The target is a bacterial MmcQ/YjbR family DNA-binding protein: MNYDSLCKYLEAKPDSRRDMPFGADTLVFKVMGKIFALVAWQADPLTVNLKVDPVEALFLRKQYPAVMAGYHMNKKHWNTVTLDGSIPDAEIQRMIDDSYGLVVKGLSKAQQDRLRMMGWMDDEA

The starting binder is an antibody Fv: VH: QITLKESGPTLVKPTQTLTLTCTVSGFSLEDALINWIRQPPGKALEWLGVIAGIFSTQYNAAFMSRLTITKDNSKNQVVLTMNNMDPVDTATYYCARGDYDDFTYYLDYWGQGTLVTVSS VL: DIQMTQSPSSLSASVGDRVTITCKASQDLYRNLAWYQQKPGKAPKLLIYDASTRDTGVPDRFSGSGYGTDFTFTISSLQPEDIATYFCQQQLSIRVTFGQGTKLEIK

Binder residues are marked HC (heavy chain) or LC (light chain) and numbered sequentially along each chain; unmarked residues are the target's. All structures and mutational effects here come from prediction and scoring, not measurement.

The site is mostly loops and strands. The heavy chain covers a hydrophobic patch around Phe22, Ile35 and Met73, along with His72. The light chain lies against Met32 and Gly33. HC Asp102 forms a salt bridge with Lys51, and LC Asp50 with Lys34.

The first design is HC F55M + LC L92W. HC Phe55 in CDR-H2 rests against Phe22, Thr26 and Leu38, and LC Leu92 in CDR-L3 against Gly33. Predicted affinity falls. The complex cannot be modelled reliably, so lost aromatic packing and crowding by tryptophan are both only possibilities.

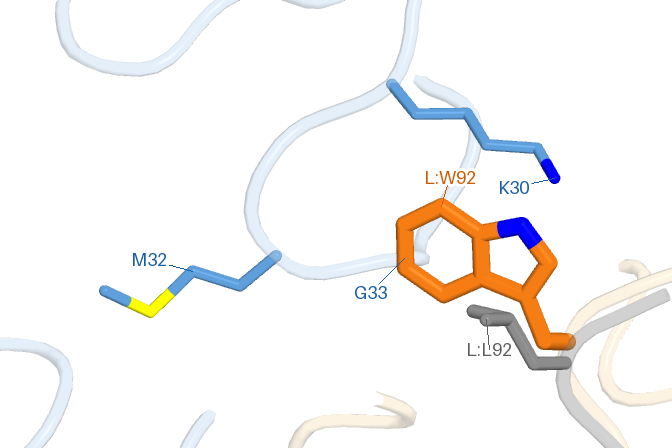
LC L92W near Lys30, Met32 and Gly33, with the old side chain gray, the new one orange and target residues blue. Here and below, any dashes link polar atoms that lie close in one sampled model; the text goes by what most predictions agree on, which may be fewer bonds.

HC E30L replaces a CDR-H1 glutamate that leans on His72. This is expected to reduce affinity. No dependable pose emerges, but a polar partner may suit the histidine better than leucine does.

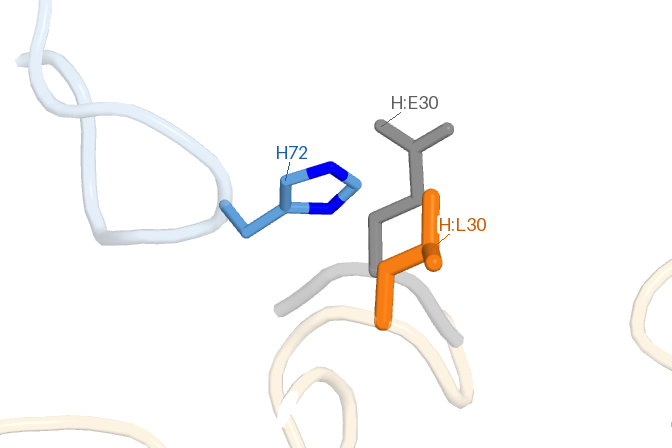
HC E30L beside His72.

In HC D101R + LC R31A, the CDR-H3 aspartate grazes Asn74, His77 and Trp78, while the CDR-L1 arginine hydrogen-bonds to Ser108 and contacts Gln111. The pair is far inferior by the score, and its placement is uncertain. Adding arginine near a lysine-rich site could be costly, as could losing the light-chain contacts.

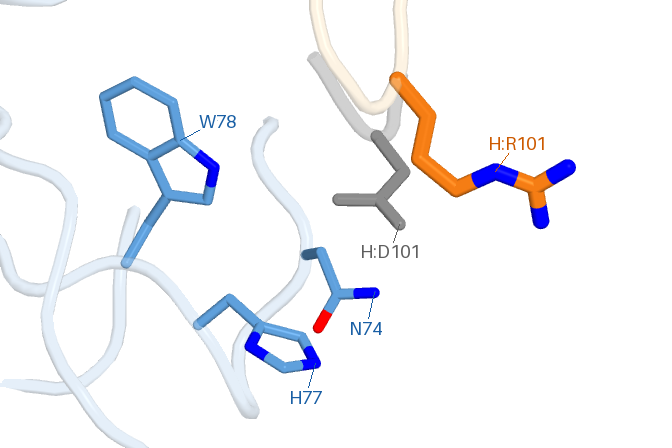
HC D101R with Asn74, His77 and Trp78.

Still working from the start, HC Q58M + HC F103I changes a CDR-H2 glutamine that skims Pro21, Phe22 and Gly23, and a CDR-H3 phenylalanine set among Phe22, Ile35, Leu38, Met73 and Trp78. Predicted affinity rises, and this becomes the parent sequence. HC Met58 stays peripheral and HC Ile103 keeps only Ile35 and Met73, but HC Asp31 and the backbone of HC Glu30 gain hydrogen bonds with His72. The smaller side chain may let CDR-H1 settle closer, though this design cannot separate the mutations.

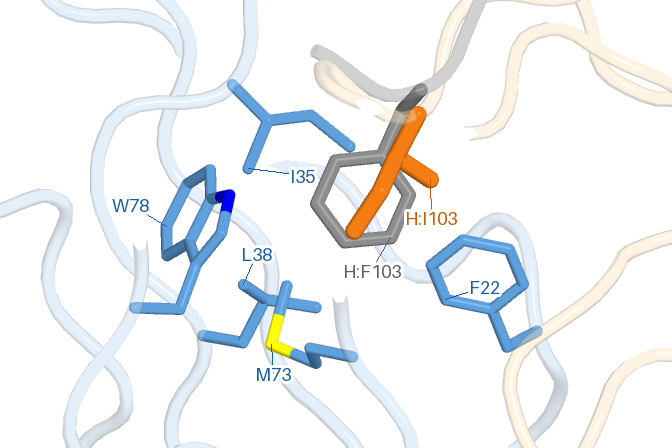
HC F103I among Phe22, Ile35, Leu38, Met73 and Trp78.

HC I103F + LC Q91E restores the ring where isoleucine meets Ile35 and Met73, and changes a CDR-L3 glutamine at the fringe of Lys34. The combination is predicted to be harmful. The ring recovers its broad contacts, the new CDR-H1 bonds to His72 disappear, and LC Glu91 finds no lasting partner. This suggests a trade between bulk in the patch and the fit of CDR-H1.

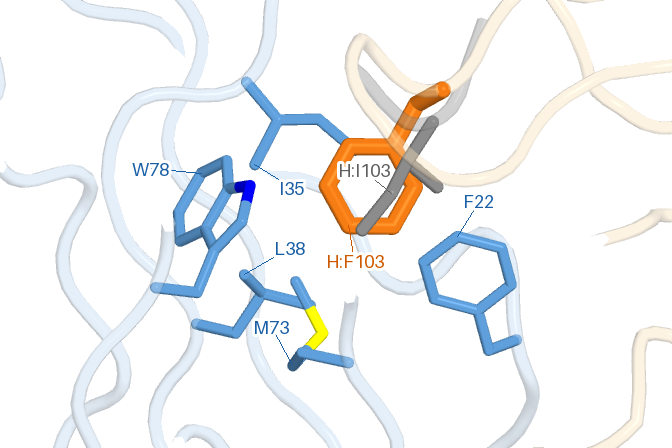
HC I103F with Phe22, Ile35, Leu38, Met73 and Trp78.

Next comes HC E30R + LC N32V. The glutamate engages His72, and the CDR-L1 asparagine hydrogen-bonds to Lys34 and the Met32 backbone. Predicted affinity falls steeply, leaving no trustworthy model of the complex. Valine cannot make those side-chain bonds, and arginine may be repelled by the site's lysines; either could be responsible.

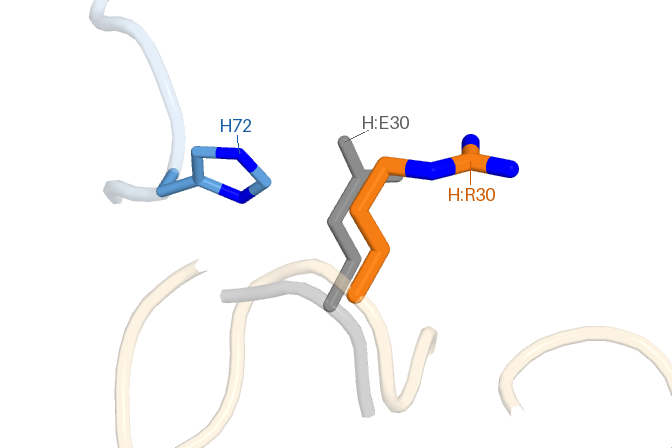
HC E30R beside His72, laid onto the parent's pose.

HC E30Y + LC Y30E alters the same His72 contact, along with a CDR-L1 tyrosine that hydrogen-bonds to Arg17 and covers Met32 and Gly33. This is expected to reduce affinity greatly. The pose is again unresolved. Plausibly, glutamate cannot replace the ring's packing on the light chain, or tyrosine fits poorly by His72.

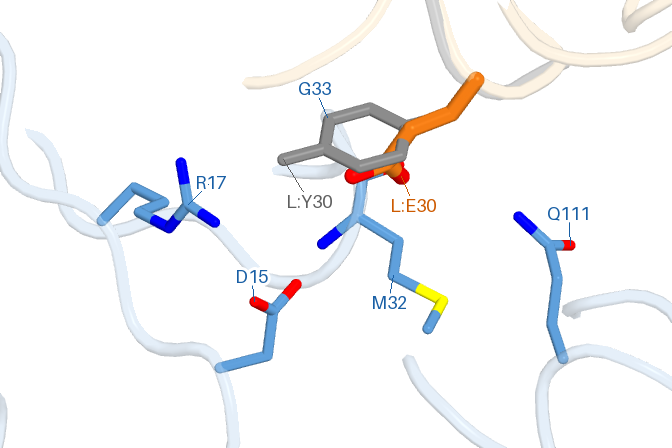
LC Y30E, laid onto the parent's pose, with Asp15, Arg17, Met32, Gly33 and Gln111.

HC I103F alone exchanges the isoleucine lying on Ile35 and Met73. The design is inferior by the score. Phenylalanine adds Leu38 and Trp78, and HC Tyr100 gains a bond to the His72 backbone, yet HC Asp31 loses its hold on His72 and Met73. This isolates the preference for isoleucine, probably because it leaves room for the neighbouring loop to engage.

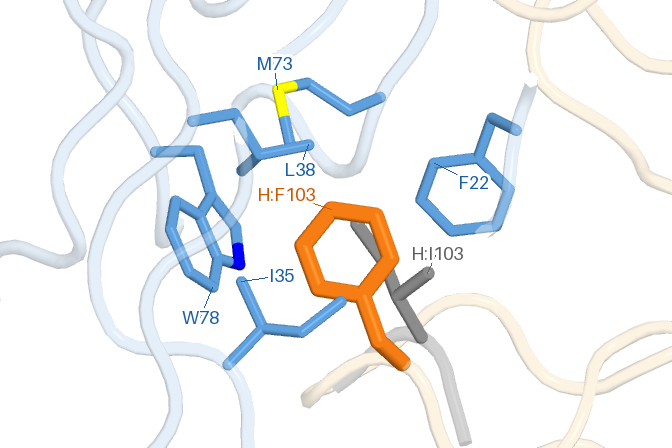
HC I103F amid Phe22, Ile35, Leu38, Met73 and Trp78.

LC L92Y replaces a leucine whose backbone hydrogen-bonds to Lys30 in the parent sequence. The mutation is predicted to be harmless, with no clear gain, and is not kept. Tyrosine retains the bond and adds contact with Gly33. A backbone interaction presumably depends little on which of these side chains is present.

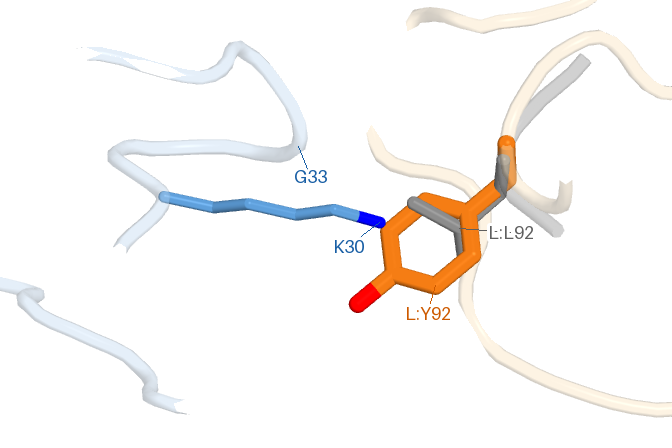
LC L92Y with Lys30 and Gly33.

HC T104D changes a CDR-H3 threonine that only brushes Lys34. It is expected to enhance affinity and joins the parent sequence. The aspartate forms a salt bridge with Lys34, which apparently outweighs the loss of the bond from HC Asp31 to the His72 backbone.

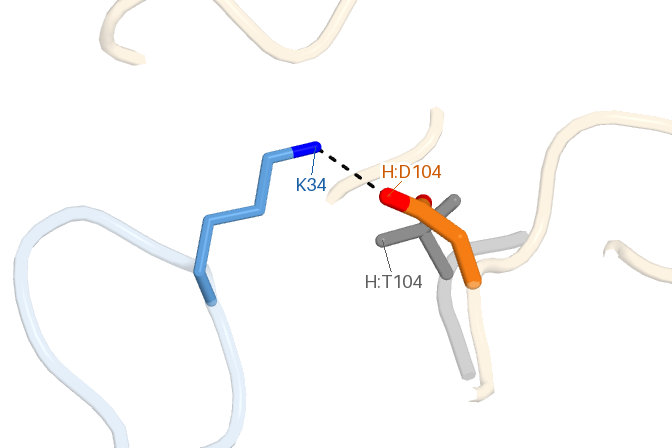
HC T104D beside Lys34.

LC Q91I replaces the glutamine in glancing contact with that same lysine. Predicted affinity falls sharply. The isoleucine is just as marginal to Lys34, and HC Ile103 loses Ile35. These contacts hardly explain so large an effect; perhaps the glutamine helps support CDR-H3.

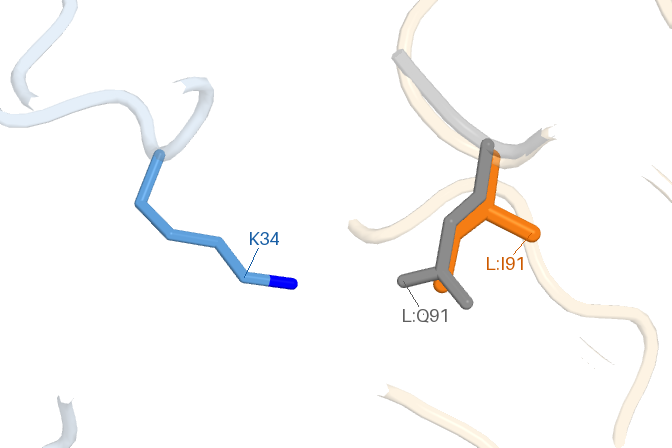
LC Q91I beside Lys34.

HC S56G removes a CDR-H2 hydroxyl that hydrogen-bonds to the Phe22 backbone. The score is essentially unchanged, and the parent sequence keeps serine. Glycine makes no persistent contact, so that bond seems to contribute little.

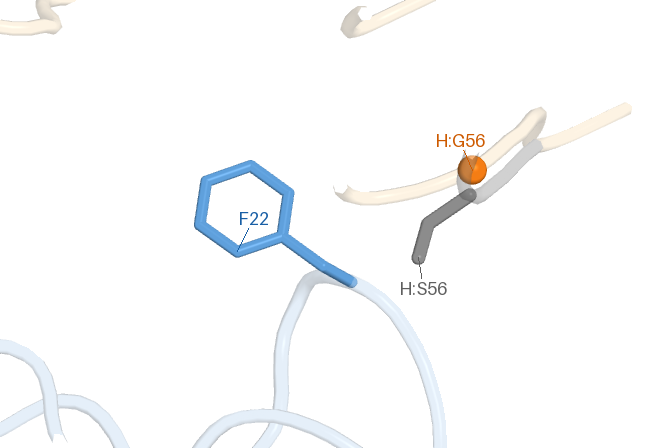
HC S56G beside Phe22.

In HC D31E + HC M58Q, the aspartate touches His72 and Met73 and pairs with Lys75, while the methionine scarcely reaches Pro21. Together the mutations are predicted to be helpful, and both are carried forward. HC Glu31 keeps the salt bridge and lies along Met73, Asn74 and Lys75, and the restored HC Gln58 hydrogen-bonds to the Pro21 backbone, although HC Glu30 loses its backbone bond to His72. The acid's longer reach, the glutamine's bond, or both may account for the gain.

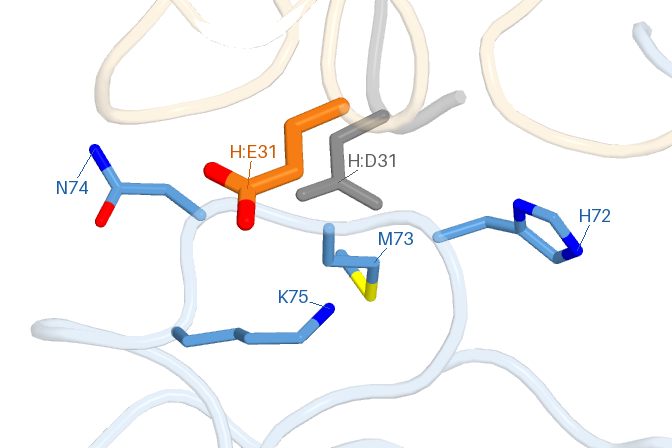
HC D31E with His72, Met73, Asn74 and Lys75.

HC E30D + HC I103F shortens the glutamate now hydrogen-bonded to His72 and enlarges the residue on Ile35 and Met73. By the score, this design is far inferior. HC Asp30 hardly reaches His72, and although the ring regains its wider contacts, the Lys75 salt bridge and CDR-H3 packing against Asn74 and His77 are lost. The shorter acid may compound the penalty already seen with phenylalanine.

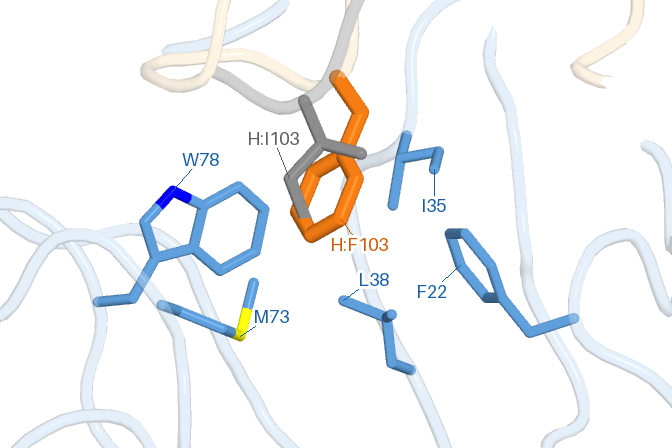
HC I103F surrounded by Phe22, Ile35, Leu38, Met73 and Trp78.

The best design overall carries HC D31E + HC F103I + HC T104D, has a confidently modelled interface, and is far superior to the start by the score: VH: QITLKESGPTLVKPTQTLTLTCTVSGFSLEEALINWIRQPPGKALEWLGVIAGIFSTQYNAAFMSRLTITKDNSKNQVVLTMNNMDPVDTATYYCARGDYDDIDYYLDYWGQGTLVTVSS VL: DIQMTQSPSSLSASVGDRVTITCKASQDLYRNLAWYQQKPGKAPKLLIYDASTRDTGVPDRFSGSGYGTDFTFTISSLQPEDIATYFCQQQLSIRVTFGQGTKLEIK

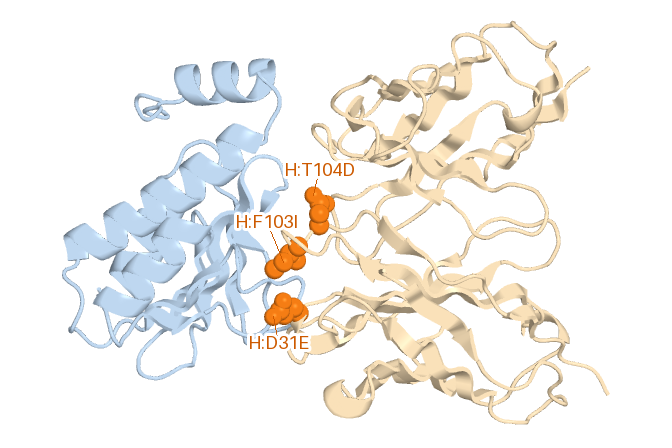
The final complex, with the target pale blue, the binder pale orange and side chains that differ from the start as orange spheres.

For this target, the predictions favor a compact hydrophobic contact surrounded by acids. That means isoleucine at HC 103 against Ile35 and Met73, HC Glu31 facing Lys75, HC Asp102 facing Lys51, and HC Asp104 with LC Asp50 facing Lys34. They also favor keeping HC Glu30 on His72 and glutamine at LC 91, despite its slight contact. HC Phe55 and LC Tyr30, LC Arg31 and LC Asn32 look worth preserving, though each was changed only alongside another mutation. Glycine at HC 56 and tyrosine at LC 92 appear tolerated. The changes to avoid are phenylalanine at HC 103, leucine at HC 30, isoleucine at LC 91 and, more tentatively, new arginines facing this lysine-rich surface.